# Antibody variants against a Corynebacterium transcriptional regulator

The target is a transcriptional regulator from Corynebacterium: MKHADWFSELPSSPSIRAASKKTGIQVTTLARQLNRGTIPAENVIKLCQAYGKSPITGLIETGYISPQNFQKSDIIVYALQNATNQQIANEFTRRLGTD

The starting antibody Fv, with heavy (H:) and light (L:) chains each numbered sequentially: VH: QVQLVQSGAEVKKPGASVKVSCKASGYTDDLPTVNWMRQAPGQGLEWMGWIFIKFSDTTYADKFQGRVTFTLDTSISTAYMELSRLRSDDTAVYYCARWWYPSENQPPQNIWGQGTLVTVSS VL: DVVMTQSPLSLPVTLGQPASISCRSSQSLLDSDGDSQLHWYLQKPGQSPQLLIYEASNRYSGVPDRFSGSGSGTDFTLKISRVEAEDVGVYYCMQENGEPLTFGQGTKLEIK

Predicted starting complex, target first:
């Protein structure tokens, strides 16, 4: 996906100035990156975090991480180790639900 | 070949407004950023601000805040700069300019209009 | 605001001799990508400014190789290895690392 299109699809569709304020990336830097068509991975992460989007998903969508090279087991172990008991219970309930 | 063609010279009285046009010819750009500069006679270049249309971003240099407005008419590929409450020290050549990267791995493009002389005489 | 200071402001040069123009910024122009956002322009008499060097050291398309840029951070230099008559005009450095975008005062290059 082109990074300018990726940026325009962020939650709430922010302006460059609004995104600059939320992330601390200077307006001139962010505008230049969008104009070049490439946002550095560090700034993709900052944008995702500022707008409530998964950084992993953002990095995949912008092409910094290939889905086929992604090692899901590391993420699963980390998520389980850091999940609350309620989060684990909620996921079990979701999986056991019938539609 | 891409060109930026500006409107002709204008003579204004103090307190009036001026609207300078900047038309892009021979090219369509999905991510237009237009910068506006001015140059008083015998002086250096001064940045007035920019407009980045795709994201509705417009920035005016503090000196011009409240007196300048940048707009764009994409149907005719034309950017406008309007400066109000003109003073004699607003006499200058006004330039529009664009710089962009054609693709991620290509060198930048940088194009300036020919300039528009605005004379404010009291 | 980032203040851009050029030196010299007037530069008379003999044809065929080298020329050097200095530009200093009040703040670092190094962006998060590791590039110095410092650009050099030439305004020939009666013309609009033309880009010569972008990001401190990259020669713009069509610019002769006698032009070179160097420096990083706050101190930058434009060099012309052999001045030609067509090089006459006013040279500006400009920073694009912070708003407002700011220019140096200009260096007027003349053939003496």
């Amino acid at each position: 996906m082109k990074h300018a299109d990726w940026f325009s699809e962020l939650p709430s569709s922010p302006s460059i100035r609004a995104a600059s304020k939320k992330t601390g990336i200077q307006v001139t830097t962010l505008a230049r990156q969008l104009n070049r068509g490439t946002i550095p991975a560090e700034n993709v992460i900052k944008l995702c975090q500022a707008y409530g989007k998964s950084p992993i998903t953002g990095l995949i969508e912008t092409g910094y991480i290939s889905p086929q090279n992604f090692q899901k087991s590391d993420i699963i172990v980390y998520a389980l180790q850091n999940a609350t008991n309620q989060q684990i219970a909620n996921e079990f309930t979701r999986r056991l639900g019938t539609d | 070949q891409v060109q930026l063609v500006q409107s002709g010279a204008e003579v204004k009285k103090p307190g009036a407004s001026v609207k300078v046009s900047c038309k892009a010819s021979g090219y369509t750009d999905d991510l237009p950023t237009v910068n506006w500069m001015r140059q008083a006679p015998g002086q250096g270049l001064e940045w007035m601000g920019w407009i980045f249309i795709k994201f509705s971003d417009t920035t005016y240099a503090d000196k011009f805040q409240g007196r300048v407005t940048f707009t764009l008419d994409t149907s005719i590929s034309t950017a406008y700069m309007e400066l109000s409450r003109l003073r004699s020290d607003d006499t200058a050549v006004y330039y529009c300019a664009r710089w962009w990267y054609p693709s991620e791995n290509q060198p930048p493009q940088n194009i300036w209009g020919q300039g528009t002389l605005v004379t404010v005489s009291s | 605001d980032v203040v851009m200071t050029q030196s010299p402001l007037s530069l008379p040069v003999t044809l065929g001799q080298p020329a050097s123009i200095s530009c200093r910024s009040s703040q670092s122009l190094l962006d998060s990508d590791g590039d110095s956002q410092l650009h050099w322009y030439l305004q020939k008499p009666g013309q609009s400014p033309q880009l010569l060097i972008y990001e401190a050291s990259n020669r713009y398309s069509g610019v002769p190789d006698r032009f070179s840029g160097s420096g990083s951070g706050t101190d930058f230099t434009l060099k012309i290895s052999r001045v030609e008559a067509e090089d006459v005009g006013v040279y500006y450095c400009m920073q694009e690392n912070g708003e407002p975008l700011t220019f140096g005062q200009g260096t007027k290059l003349e053939i003496k």

All structures and binding outcomes here are computational predictions, and none has been measured.

(1) The first mutant changes L:aspartate 31 to glutamine in CDR-L1, where the aspartate forms a salt bridge with Arg32 (target residues carry no prefix). The calculation disfavors it, and the starting design remains the reference, meaning the best design so far. The mutant cannot be placed reliably on the target, but losing a negative charge beside the arginine is a plausible cause.

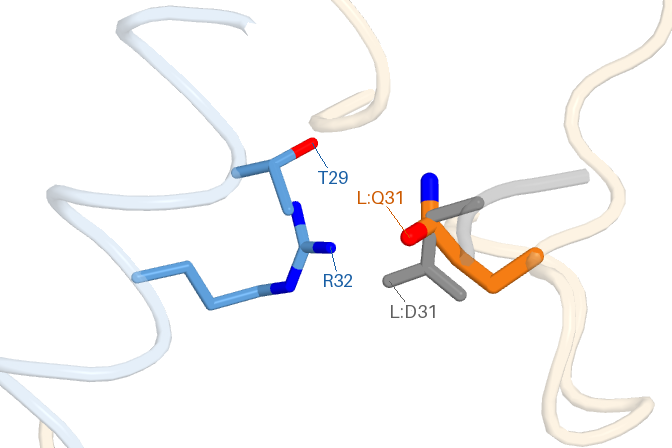
L:aspartate 31 to glutamine, with the old side chain gray, the new one orange, and target residues Thr29 and Arg32 blue. In every panel, a dashed line is a polar contact in that particular model; the text counts only contacts that most of the models share.

(2) Two CDR-H2 substitutions come together: H:tryptophan 50 to leucine and H:aspartate 57 to tryptophan. H:Trp50 rests against Thr28 and Ala31, while H:Asp57 lies against Ser15 and Ile16 and hydrogen-bonds to the backbone of Ile16 and Arg17. The pair is expected to hurt badly and is dropped. No dependable model of the complex emerges. Lost aromatic surface at one site and crowding at the other may both contribute.

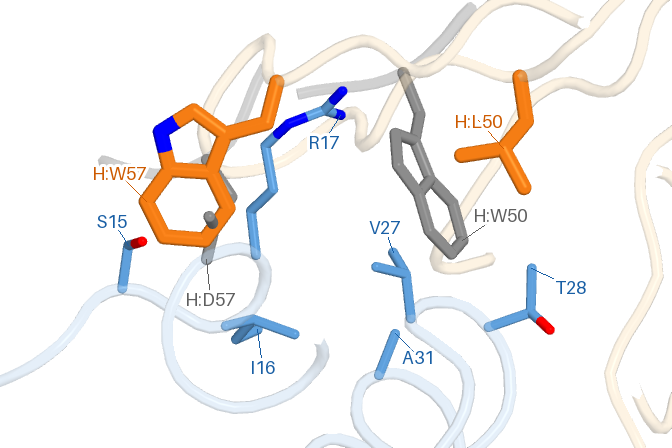
H:tryptophan 50 to leucine and H:aspartate 57 to tryptophan, with Ser15, Ile16, Arg17, Val27, Thr28 and Ala31.

(3) The next substitution is H:aspartate 57 to glutamate, again replacing the residue that meets Ser15, Ile16 and Arg17. It is favored by the calculation and becomes the reference. H:Glu57 keeps the same packing and backbone hydrogen bonds, and nearby H:Lys54 gains packing against Asp5. The extra methylene may let the carboxylate reach the backbone more comfortably, although the contacts alone do not establish this.

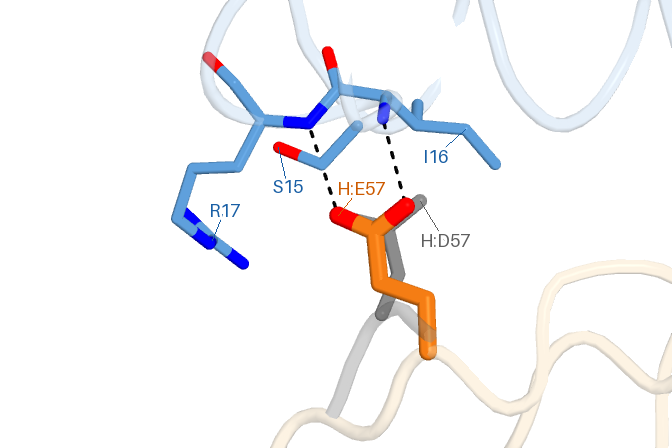
H:aspartate 57 to glutamate, beside Ser15, Ile16 and Arg17.

(4) This mutant combines H:tyrosine 101 to tryptophan in CDR-H3 with L:glutamate 96 to tryptophan in CDR-L3. The tyrosine leans on Arg36, and the glutamate hydrogen-bonds to Arg32 through its own backbone. The calculation is essentially indifferent, so the reference stands. Both contacts survive, L:Trp96 adds packing against Arg32, L:Asp35 gains a salt bridge to Arg36, and L:Glu99 meets Thr28. Why these additions bring no predicted benefit is unclear.

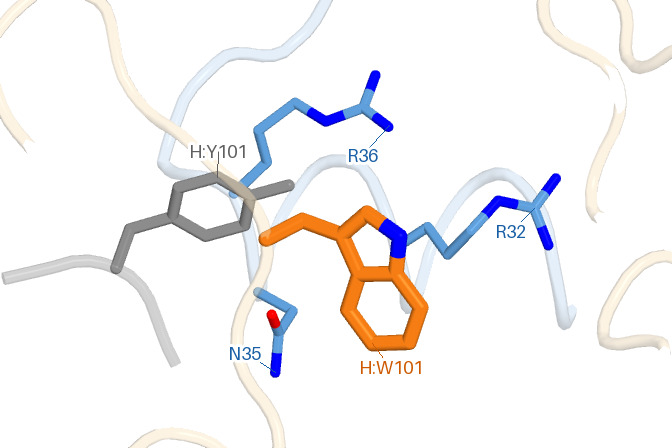
H:tyrosine 101 to tryptophan near Arg32, Asn35 and Arg36, with the old binder laid onto the new pose.

(5) The same positions now change from H:tyrosine 101 to glutamate and from L:glutamate 96 to serine, replacing the ring against Arg36 and the residue whose backbone bonds to Arg32. Together they are expected to help, and both enter the reference. H:Glu101 lies along Arg32, Asn35 and Arg36, with a hydrogen bond from its backbone to Asn35. L:Ser96 retains the bond to Arg32, and L:Glu99 picks up Thr28. An acid near two arginines plausibly suits this surface, but the mutant cannot divide the credit between its substitutions.

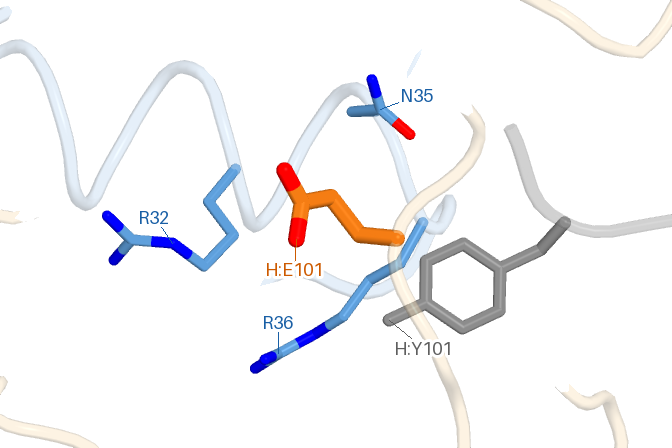
H:tyrosine 101 to glutamate near Arg32, Asn35 and Arg36, with the old binder superposed on the new pose.

(6) Changing H:glutamate 101 to glutamine neutralizes the side chain spanning Arg32, Asn35 and Arg36 while preserving its size. The mutant is disfavored by the calculation, and the glutamate stays. H:Gln101 touches only Arg36. H:Glu104 gains contact with Thr38, but L:Asn97 loses its backbone bond to Gln26 and L:Glu99 leaves Val27. Because the two side chains are so alike in shape, charge probably matters here.

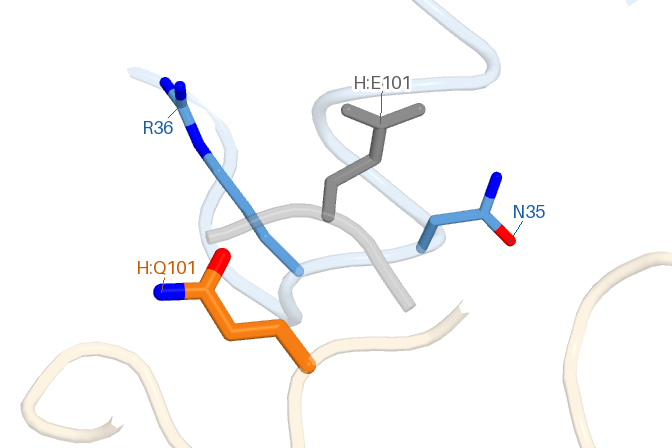
H:glutamate 101 to glutamine near Asn35 and Arg36, with the old binder overlaid on the new pose.

(7) H:threonine 33 to histidine in CDR-H1 accompanies L:serine 32 to glycine in CDR-L1. Both old residues are peripheral, the threonine grazing Asn35 and the serine brushing Thr29 and Gln33. The combination is expected to hurt and is not kept. Nevertheless, H:His33 sits against Ala31 and Asn35, and the L:Gly32 backbone hydrogen-bonds to Thr29. These gains do not explain the result, which might reflect the cost of burying histidine or of loosening a loop with glycine.

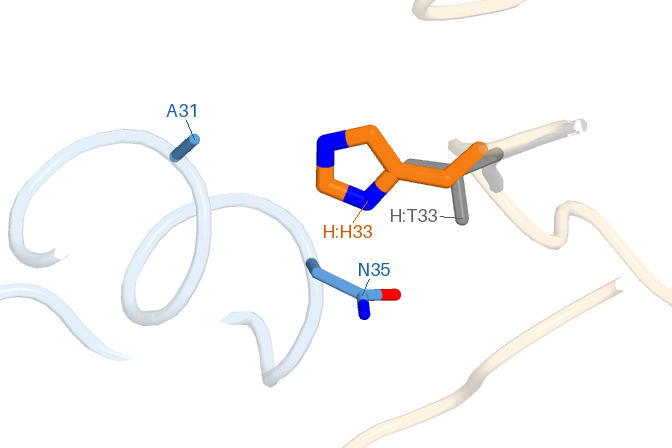
H:threonine 33 to histidine, with Ala31 and Asn35.

(8) In CDR-L3, L:glycine 98 to tyrosine puts a large side chain on a residue that only skims Thr28. The calculation favors this mutant, making it the new reference. L:Tyr98 settles against Gln26. The ring probably covers surface that glycine cannot reach, and it does so without displacing other contacts.

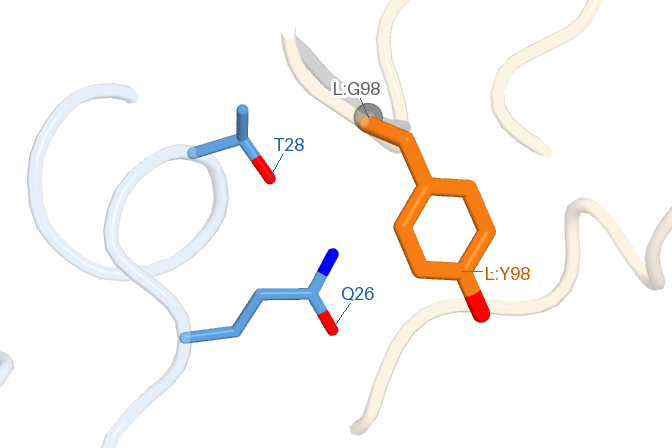
L:glycine 98 to tyrosine, with Gln26 and Thr28.

(9) CDR-L1 receives both L:aspartate 33 to glycine and L:glutamine 37 to serine. The aspartate hydrogen-bonds to Gln33 and forms a salt bridge with Arg36, while the glutamine lies against Arg32. Strongly disfavored by the calculation, the pair is set aside. L:Gly33 has no persistent contact with the target, L:Ser37 hydrogen-bonds to Arg32, and L:Asn97 loses its bond to Gln26. Removal of the salt bridge is a likely contributor, though neither substitution is tested alone.

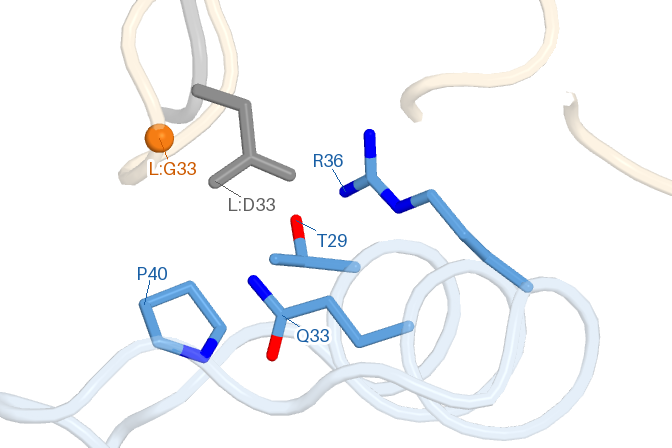
L:aspartate 33 to glycine, with Thr29, Gln33, Arg36 and Pro40.

(10) H:phenylalanine 52 to isoleucine replaces a CDR-H2 ring nestled among Ile16, Ala31, Leu34 and Asn35. This substitution is expected to hurt, so the reference keeps phenylalanine. H:Ile52 reaches Ile16 alone. Hydrophobic character seems insufficient at this site, where a shorter, branched side chain does not span the patch covered by a flat ring.

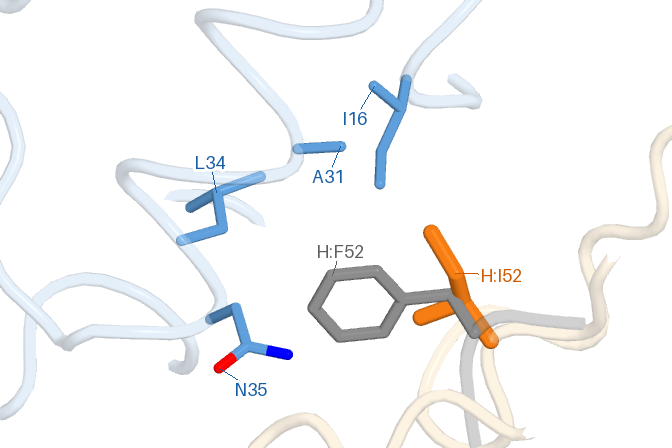
H:phenylalanine 52 to isoleucine, among Ile16, Ala31, Leu34 and Asn35.

(11) This mutant pairs H:glutamate 57 to aspartate with H:glutamate 101 to arginine. The first glutamate contacts Ser15, Ile16 and Arg17, and the second Arg32, Asn35 and Arg36. The calculation disfavors the pair by a wide margin, and neither is retained. H:Asp57 makes the same contacts as glutamate, but H:Arg101 keeps only Arg36, and L:Glu99 loses Thr28. Mutant 3 implies some cost from returning to aspartate, and a positive charge facing two target arginines probably adds to it.

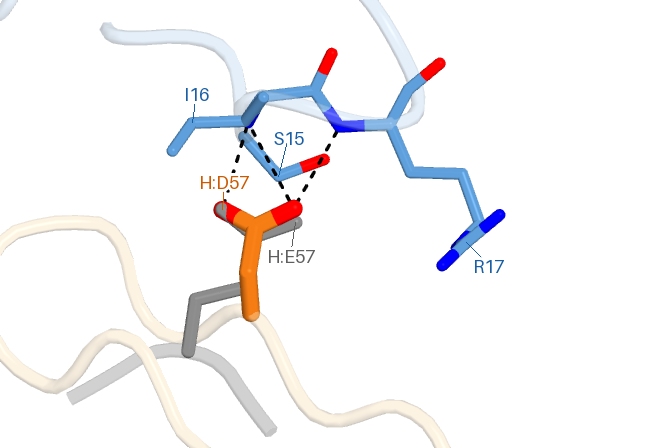
H:glutamate 57 to aspartate, beside Ser15, Ile16 and Arg17.

(12) H:glutamate 57 to tyrosine exchanges the acid that touches Ser15 and bonds to the backbone of Ile16 and Arg17 for an aromatic ring. It is expected to hurt greatly, and the reference is unchanged. H:Tyr57 rests against Ile16, Arg17 and Val27 but makes neither hydrogen bond. H:Phe55 shifts from Ser8 to Ala4, and the H:Thr58 backbone gains a bond to Arg17. The new contacts apparently cannot replace a carboxylate, which is well suited to accepting hydrogen bonds from backbone amides.

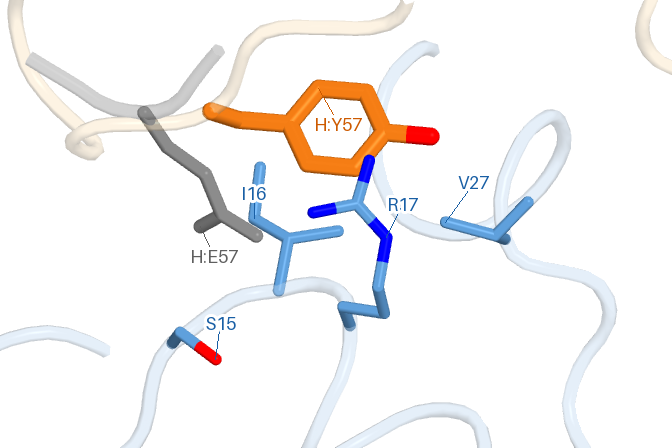
H:glutamate 57 to tyrosine, with Ser15, Ile16, Arg17 and Val27.

(13) In CDR-H1, H:proline 32 to alanine alters a residue in only glancing contact with Asn35. The predicted effect is neutral, and proline is kept. H:Ala32 is just as marginal to the interface, which suggests that neither the proline ring nor its rigidity contributes much.

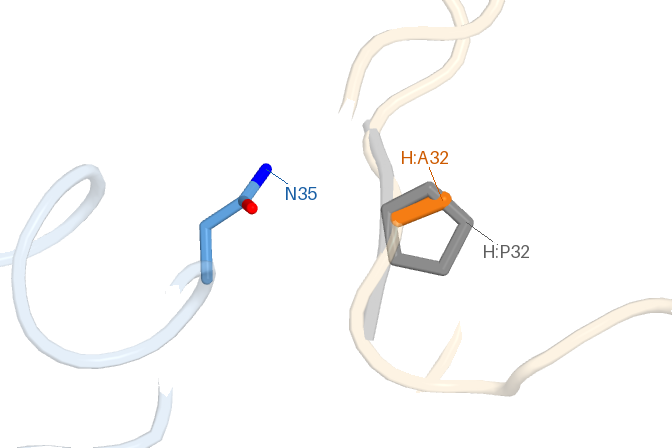
H:proline 32 to alanine, near Asn35.

(14) H:phenylalanine 55 to isoleucine changes the CDR-H2 ring that covers Phe7, Ser8 and Ile16. The calculation disfavors the substitution, which is not carried forward. H:Ile55 retains only Ile16, and L:Glu99 loses contact with Thr28. As in mutant 10, the breadth of the ring seems necessary to bridge separate stretches of the target.

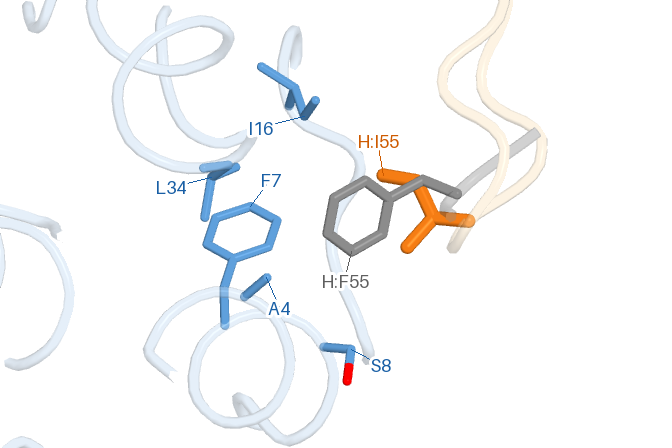
H:phenylalanine 55 to isoleucine, with Ala4, Phe7, Ser8, Ile16 and Leu34.

(15) L:serine 96 to histidine revisits the CDR-L3 position whose backbone hydrogen-bonds to Arg32. It is expected neither to help nor to hurt appreciably, so serine remains. L:His96 makes the same bond, as do glutamate and tryptophan in earlier designs. The tolerance probably arises because the contact belongs to the main chain.

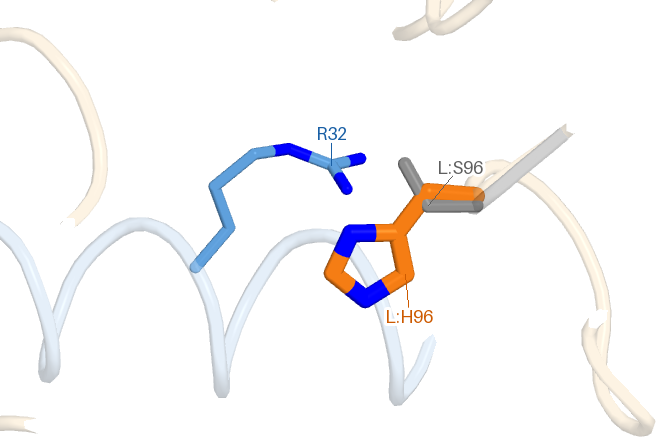
L:serine 96 to histidine, beside Arg32.

(16) L:aspartate 33 to glutamate lengthens the acid that hydrogen-bonds to Gln33 and pairs with Arg36. The calculation finds little difference, and the reference holds. L:Glu33 preserves both interactions and adds packing against Gln33, while L:Tyr98 loses Gln26 and L:Glu99 loses Thr28. Either acid appears to serve, with the local gain perhaps offset by the losses in CDR-L3.

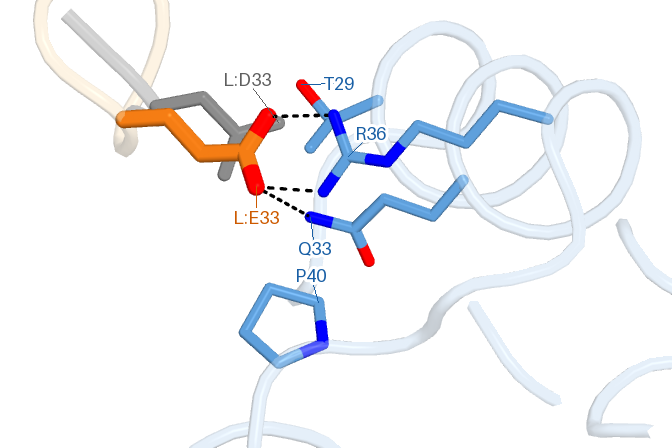
L:aspartate 33 to glutamate, with Thr29, Gln33, Arg36 and Pro40.

The best design overall is mutant 8, which carries H:aspartate 57 to glutamate, H:tyrosine 101 to glutamate, L:glutamate 96 to serine and L:glycine 98 to tyrosine. The calculation favors it strongly over the start and models its interface with confidence.

Its sequence is: VH: QVQLVQSGAEVKKPGASVKVSCKASGYTDDLPTVNWMRQAPGQGLEWMGWIFIKFSETTYADKFQGRVTFTLDTSISTAYMELSRLRSDDTAVYYCARWWEPSENQPPQNIWGQGTLVTVSS VL: DVVMTQSPLSLPVTLGQPASISCRSSQSLLDSDGDSQLHWYLQKPGQSPQLLIYEASNRYSGVPDRFSGSGSGTDFTLKISRVEAEDVGVYYCMQSNYEPLTFGQGTKLEIK

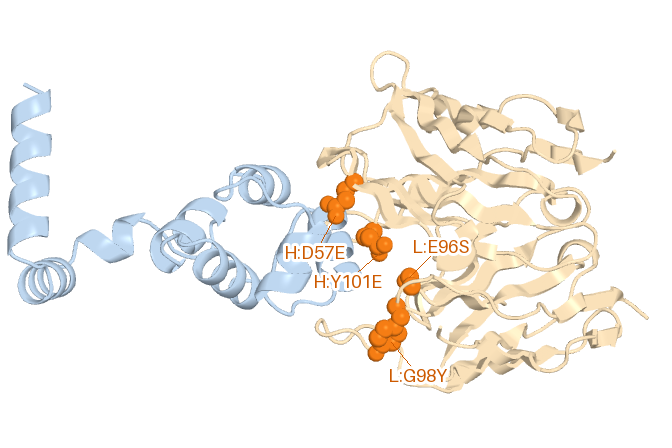
The whole final complex, with the target pale blue, the binder pale orange, and side chains that differ from the start as orange spheres.

Against this target, the predictions favor acidic side chains around the arginines. L:Asp31 pairs with Arg32, either aspartate or glutamate at L:33 pairs with Arg36, and H:Glu101 lies against both arginines. At H:57 they favor a carboxylate that bonds to the backbone of Ile16 and Arg17, with glutamate ahead of aspartate. L:Glu99 and H:Lys54 supply further modelled salt bridges, to Arg17 and Asp5 respectively, although neither is varied.

The predictions also favor aromatic rings at particular sites: H:Phe52 and H:Phe55 on the largely hydrophobic patch around Ile16, and L:Tyr98 against Gln26. H:Trp50 contacts Ala31 but is never changed alone. There is more freedom at L:96, which bonds through its backbone, and at the peripheral H:32.

The changes to avoid, on this computed evidence, are neutralizing the acids that face Arg32 and Arg36, trading either phenylalanine for isoleucine, placing an aromatic ring at H:57, and probably introducing a positive charge at H:101. Extra contacts alone are a poor guide to predicted binding, and appear most useful when the existing charge pairs and backbone hydrogen bonds stay intact.